Client: The target is an OB domain-containing protein from Candidatus Moranbacteria bacterium.

Target sequence: MDNEYVELKNLEQYIGQQVRISGIVEEIEDHGGILFLNIRDLEFFIRALVIPDKERAFSVAKNIKRGYLVDLLGLVKKSPLSSNDFLCEIEVETLAIISARTRVANIIKIAESE

Starting minibinder: SKSSLDKALDKLRKMAKEEGLEVKVDKENRRIELINPATGKRLRGMIEEPDPDHPLDDVSVVFRTSKGLIMLEFDEDGKYSTTSTFEELVEMLR

Folding the sequences together gives this model.
Amino acid sequence: MDNEYVELKNLEQYIGQQVRISGIVEEIEDHGGILFLNIRDLEFFIRALVIPDKERAFSVAKNIKRGYLVDLLGLVKKSPLSSNDFLCEIEVETLAIISARTRVANIIKIAESE
Amino acid sequence: SKSSLDKALDKLRKMAKEEGLEVKVDKENRRIELINPATGKRLRGMIEEPDPDHPLDDVSVVFRTSKGLIMLEFDEDGKYSTTSTFEELVEMLR
Repeated sequence: MDNEYVELKNLEQYIGQQVRISGIVEEIEDHGGILFLNIRDLEFFIRALVIPDKERAFSVAKNIKRGYLVDLLGLVKKSPLSSNDFLCEIEVETLAIISARTRVANIIKIAESE
Repeated sequence: SKSSLDKALDKLRKMAKEEGLEVKVDKENRRIELINPATGKRLRGMIEEPDPDHPLDDVSVVFRTSKGLIMLEFDEDGKYSTTSTFEELVEMLR
């Protein structure tokens, strides 16, 4: 079931709904065994959380590094800490790495030199 | 000598020119547009510079599209080094 991409600037309109987004990972934080991905789309940011119970998504998240392009499906929730950060966040259901930054480039460069 | 950013932008301009596209760069704000003057369509993007701790790193240019963000990567010599999807950007701008 393909959902259309939602722009991060409009995410507040989707609180309580499942959405699809893509973005560049700016930071990965581990808080109590939950992985938090800080994701950017141009000037907009969102925090996506990956709970270990979502085993496939969690396994993917452990391999994510800063600068990776990712695609995810998740539930938009009101952020519990809305003072000076994001008004909402996404609880991730599925997660995919679309482009790995440096590693993919190096593999292609080696193949081209042969 | 030319920075890796300048090399990447030079390469992107050459790729765009071959497809009849124009590139508009705002280096100060690390913004970029890819424009098809024949259709008036454009895609907004940004320049993603490498982690400061890795100064020999690749430059990325990331475009916002209806299908999500599309990343183009250029190595430190400015060579286009990904198998992604410049052709997909061209098609979106037709």

Consultant: Every structure and effect discussed here comes from computed predictions of the interface, not from measurement.

Client: The first trial makes E48->M and D75->E in the binder. E48 packs against the target's I24, forms a salt bridge with R40 and a backbone hydrogen bond to R101, and lies near the like-charged E26. D75 has no lasting contact. What happens?

Consultant: The pair is predicted to be tolerated, with no gain, so the starting sequence remains the working design. M48 keeps only the I24 contact, and E75 stays clear of the target. Relief from charge repulsion may offset the lost polar bonds.

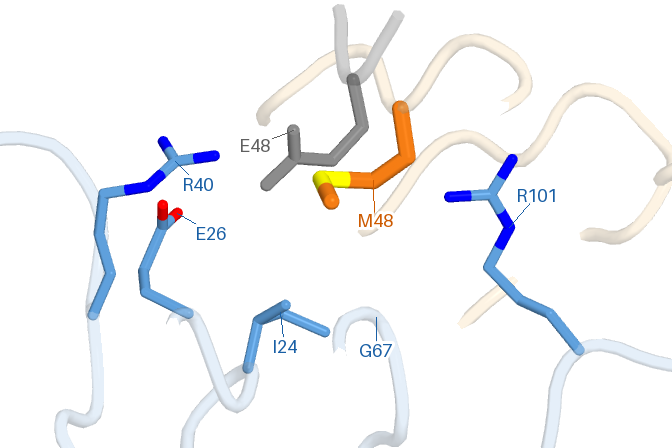
E48->M with target I24, E26, R40 and R101, the old side chain in gray, the new in orange and target residues in blue. Only one of the repeated predictions is pictured each time, with dashes for its possible hydrogen bonds; the text follows the consensus of the predictions, so the two can differ.

Client: What about D58->E with S81->T? The binder's D58 has a backbone hydrogen bond to target R101, while S81 makes no regular contact.

Consultant: Predicted affinity is about the same, and neither edit is kept. E58 rests against target R103 instead, and T81 grazes T102, apparently an even exchange.

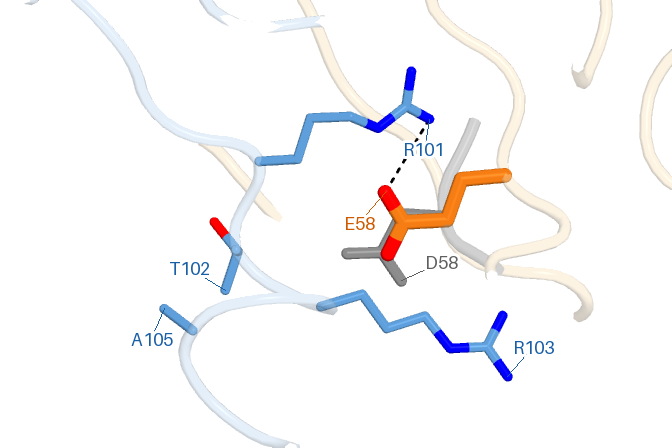
D58->E beside target R101, T102 and R103.

Client: And L56->Q with D57->V? Neither of these binder loop residues holds a contact with the target.

Consultant: This variant is predicted to bind better and becomes the working design. The new residues have no consistent contacts either, but the binder shifts: its E73 gains a hydrogen bond to target S99, and its R30 no longer crowds the like-charged target R40. The benefit seems indirect and cannot be assigned to one edit.

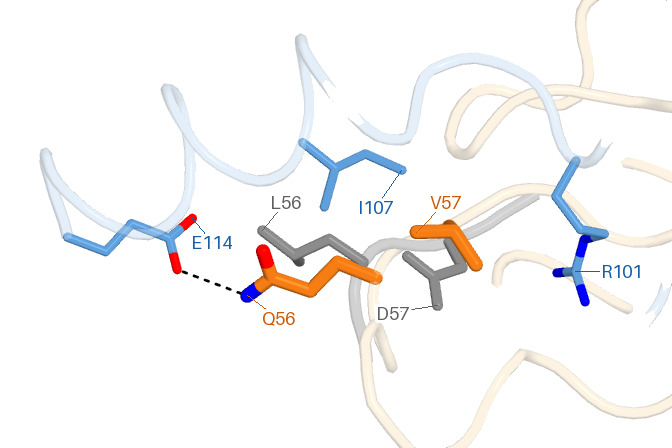
L56->Q and D57->V with target R101, I107 and E114, the old binder overlaid on the new pose.

Client: Next are D58->L and G68->A. Binder D58 now hydrogen-bonds to target R101 and T102, and G68 brushes Y5 and S22.

Consultant: The variant scores far below the working design and is dropped. It has no reliable placement on the target, so new contacts cannot be read. Leucine lacks a side chain that can hydrogen-bond, and alanine may restrict a turn that needs glycine; either could be responsible.

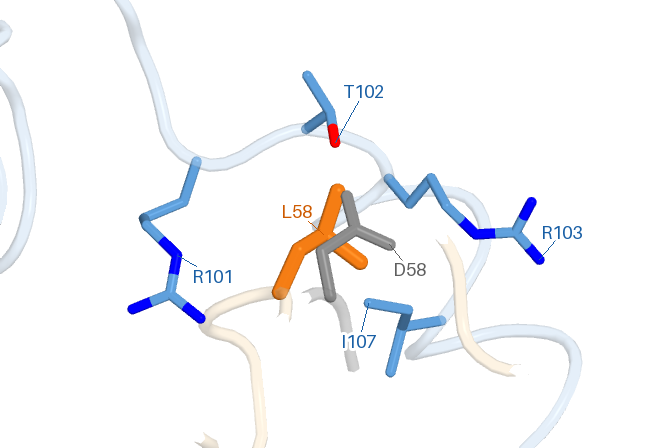
D58->L overlaid on the earlier pose, near target R101, T102 and R103.

Client: How about M46->D and E73->T? Binder M46 lies against target L42, and E73 has that bond to S99.

Consultant: Together they are predicted to be very damaging, leaving the binding mode uncertain, and are discarded. Aspartate would put a charge against a hydrophobic leucine, while threonine may be too short to reach S99.

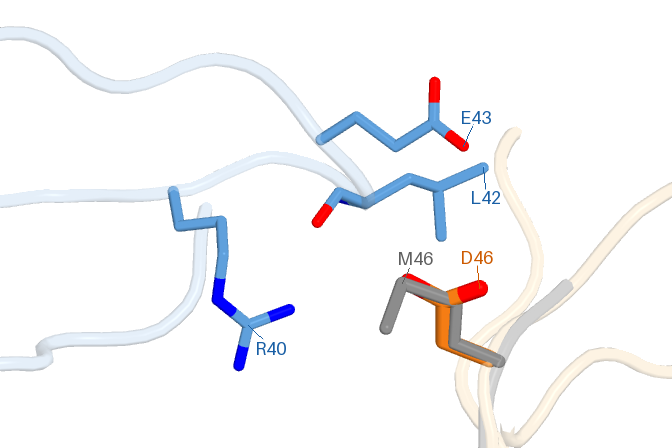
M46->D overlaid on the earlier pose, near target R40, L42 and E43.

Client: What do Q56->L and R64->Y do? Binder Q56 has no stable contact, while R64 packs against target E7 and L42 and forms a salt bridge with D41.

Consultant: Predicted binding is essentially unchanged, so the working design stands. Y64 packs against all three residues and hydrogen-bonds to D41 and the L42 backbone, while L56 skims target T102 and V104. The salt bridge appears replaceable by other contacts.

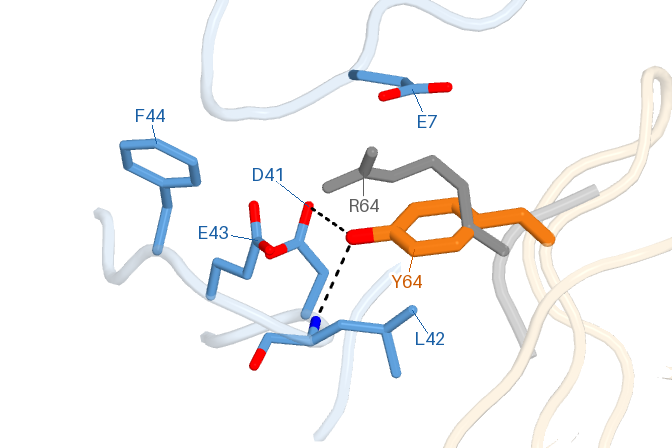
R64->Y among target E7, D41, L42 and E43.

Client: Now take R64->F, L69->F, M71->L and E76->I. Binder R64 has the contacts just described. The binder's L69 makes a backbone hydrogen bond to target S22 and packs against S22, G23, D41 and the target's own L69. Binder M71 also touches target L69, and E76 is free.

Consultant: This set is predicted to weaken binding sharply, yields no trustworthy complex, and is not kept. A phenyl ring might be too bulky where the binder's strand lies against S22 and G23, but four simultaneous edits leave the cause open.

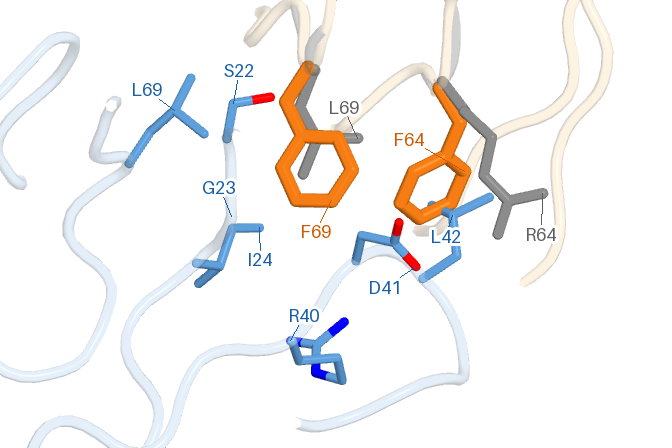
L69->F and R64->F overlaid on the earlier pose, with target S22, G23, D41, L42 and L69.

Client: And R44->H with V57->P? Binder R44 only just reaches target L42 and E43, and V57 has no persistent partner.

Consultant: The variant scores level with the working design, which stays. H44 still grazes L42, and P57 settles against target T102. As the binder shifts, its H54 meets target R66, but its R64 loses the salt bridge to D41, so gains and losses may cancel.

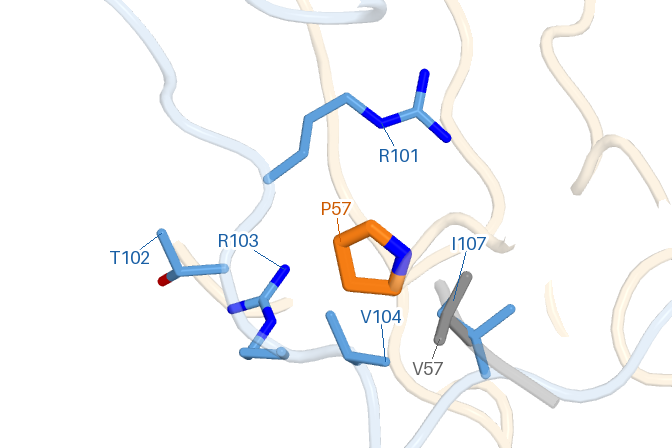
V57->P with target R101, T102 and R103, the old binder overlaid on the new pose.

Client: Another trial combines G45->S, D58->E, L69->M and E76->T. Binder G45 lightly touches target L42, D58 bonds to R101 and T102, L69 sits over S22 and G23, and E76 has no partner.

Consultant: Predicted affinity is much lower, with no dependable pose, and the edits are left behind. D58->E was tolerated in the starting design, which casts some suspicion on the others. Methionine may fit less snugly than leucine, or serine may crowd the space at position 45.

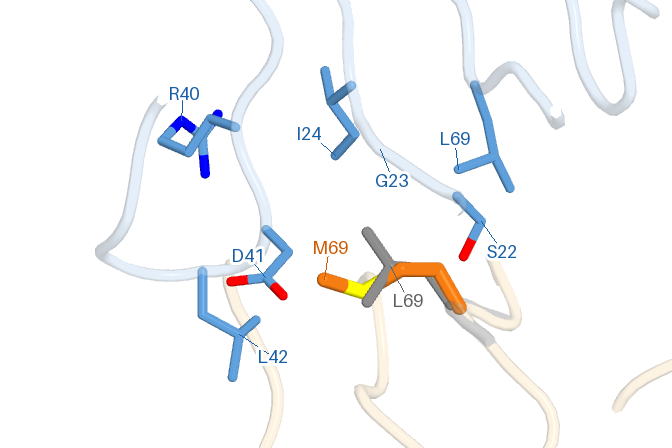
L69->M overlaid on the earlier pose, with target S22, G23, I24 and L69.

Client: What of M46->F, D58->E, K67->A and L69->F? Binder M46 packs against target L42, K67 brushes Y5, and D58 and L69 sit as before.

Consultant: This variant is predicted to bind far worse and is set aside. Its position on the target is unresolved. Two added rings could overfill the contact surface, though no trial tests either alone.

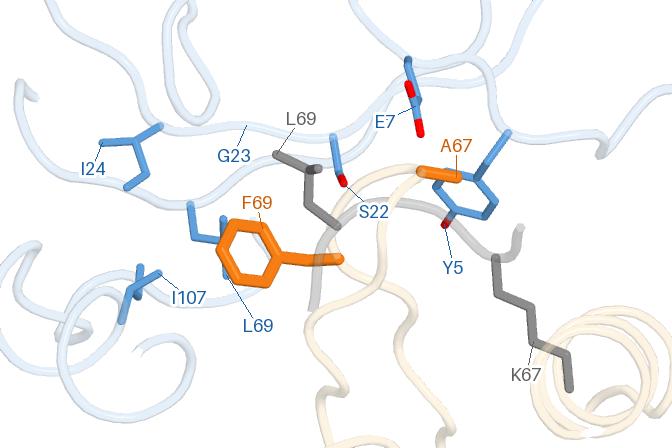
L69->F and K67->A with target Y5, S22, G23 and L69.

Client: Suppose the edits are P52->D and L69->Q. Binder P52 has a slight contact with target R66, and L69 has its place over S22 and G23.

Consultant: The pair scores well below the working design, with no convincing docked structure, so it is not adopted. Glutamine would bring a polar group into a site filled by a hydrophobic side chain. Removing the proline could also loosen the binder's loop.

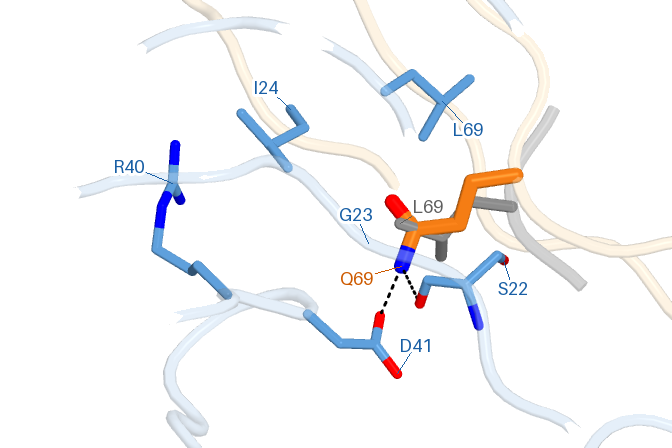
L69->Q with target S22, G23, I24, D41 and L69.

Client: How do R64->K, K67->S, L69->D and E73->K fare? In the binder, R64 pairs with target D41, K67 grazes Y5, L69 packs from S22 to D41, and E73 bonds to S99.

Consultant: They are predicted to be severely damaging and are dropped; again no pose can be trusted. Aspartate at 69 would bury a charge near the acidic target D41. Every replacement of binder L69 so far accompanies a large loss, suggesting that leucine's shape and hydrophobicity both matter, although other edits are always present.

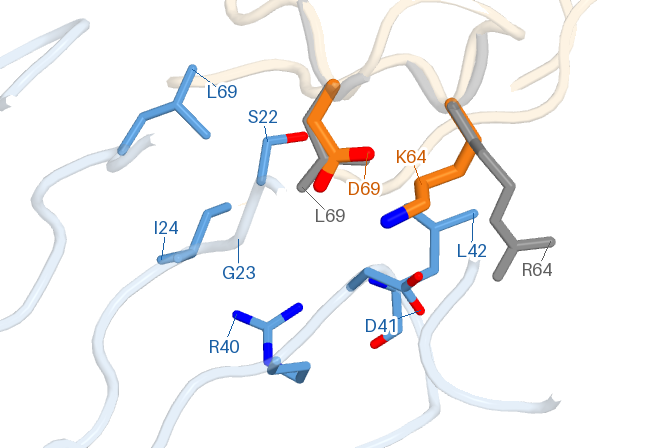
L69->D and R64->K overlaid on the earlier pose, with target S22, G23, D41 and L42.

Client: Then V62->W and R64->L? Binder V62 touches target I24, while R64 packs against E7 and L42 and has its salt bridge to D41.

Consultant: The pair is predicted to strengthen binding greatly and gives the new working design. W62 spans target I24, D41 and L42, and L64 keeps the packing against E7 and L42 without the salt bridge. The pose shifts, with binder L69 packing against I24 in place of S22, and binder E48 clearing target E26. Broader hydrophobic coverage probably outweighs the lost charge pair, and the shorter leucine may make room for tryptophan, but their contributions are not separated.

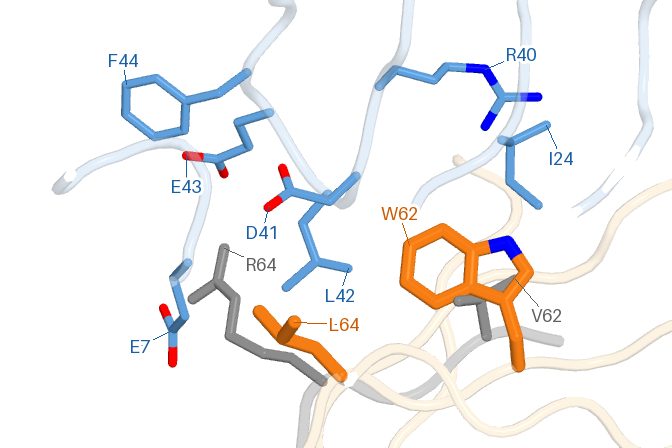
R64->L and V62->W with target E7, I24, D41 and L42.

Client: What about L64->R with S66->M? Binder L64 rests on target E7 and L42, and S66 is at the fringe of N3 and Y5.

Consultant: Predicted affinity falls far below that of the working design, which is retained. No credible pose emerges. Arginine was accommodated beside V62, so it may be a poor neighbor specifically for W62, or the larger M66 may be the problem.

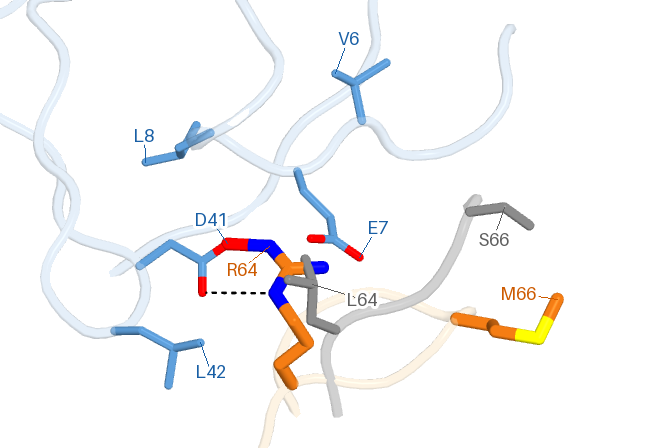
L64->R and S66->M with target V6, E7, L8, D41 and L42.

Client: Consider K11->E, P55->L, V57->D and T85->P. Binder P55 grazes target I107, and the other three have no sustained contact.

Consultant: These edits are predicted to be advantageous, and all four enter the working design. D57 packs against and hydrogen-bonds to target N106, and L55 brushes R101, T102 and R103. Binder H54 now meets target R66, while Q56 bonds to the R66 backbone and to R101. E11 and P85 remain out of contact. A rearranged loop is the likeliest explanation. Since aspartate made no such bond in the starting design, its value seems to depend on its surroundings.

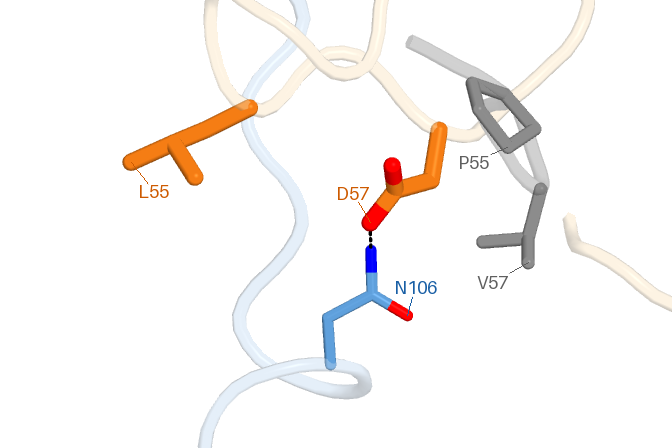
P55->L and V57->D with target N106, the old binder overlaid on the new pose.

Client: And S60->F with E73->Q? Binder S60 hydrogen-bonds to target R101, and E73 to S99.

Consultant: This variant is predicted to bind worse and is not carried forward. F60 only packs against R101, and Q73 merely skims target R103. Losing the two hydrogen bonds probably costs more than the ring contributes.

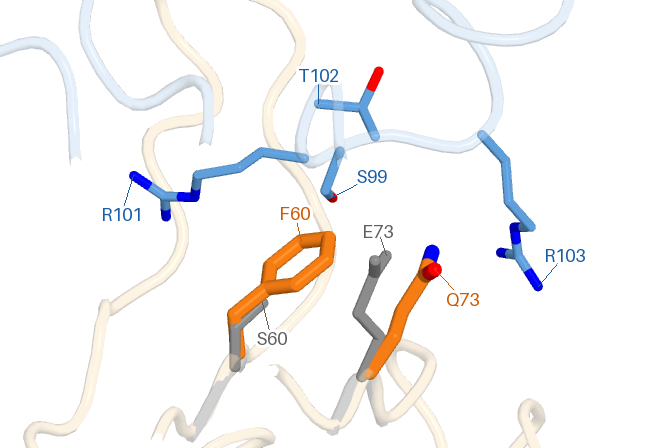
S60->F and E73->Q with target S99, R101, T102 and R103.

Client: Which design is best overall?

Consultant: The one carrying K11->E, P55->L, L56->Q, V62->W, R64->L and T85->P, with position 57 back to its original aspartate. It is predicted to bind far better than the start, with a confidently modelled interface.

Its sequence: SKSSLDKALDELRKMAKEEGLEVKVDKENRRIELINPATGKRLRGMIEEPDPDHLQDDVSVWFLTSKGLIMLEFDEDGKYSTTSPFEELVEMLR

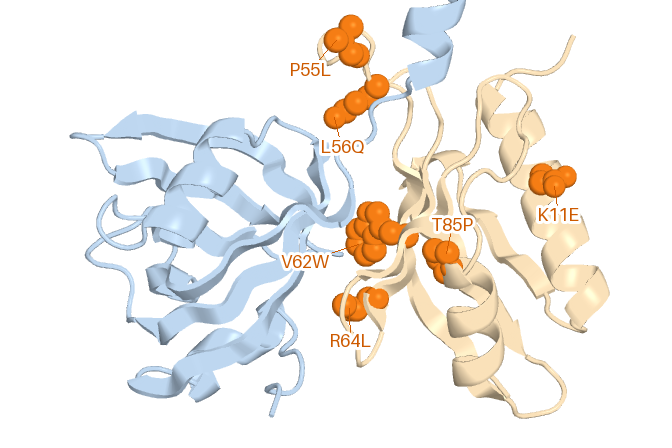
The final complex, with the target pale blue, the binder pale orange and side chains that differ from the start as orange spheres.

Client: What does this target want from a binder?

Consultant: The predictions favor a hydrophobic center on the binder's strands. That means a large aromatic at 62 across target I24, D41 and L42, leucine beside it at 64, and methionines at 46 and 71 against target L42 and L69. Leucine at binder 69 covers target G23 and I24 while its backbone bonds to S22.

Around that center, they favor polar partners: binder Q56 and S60 for target R101, D57 for N106, and E73 for S99. Binder R31, E48, D51 and E76 add salt bridges to target E43, R40, R66 and K109, respectively, though the one at 48 looks dispensable.

The predictions argue against replacing binder L69, putting a charge at 46, placing arginine at 64 beside W62, or giving up the hydrogen bonds at 60 and 73. Each caution comes from combined edits, so it is an inference about the individual position.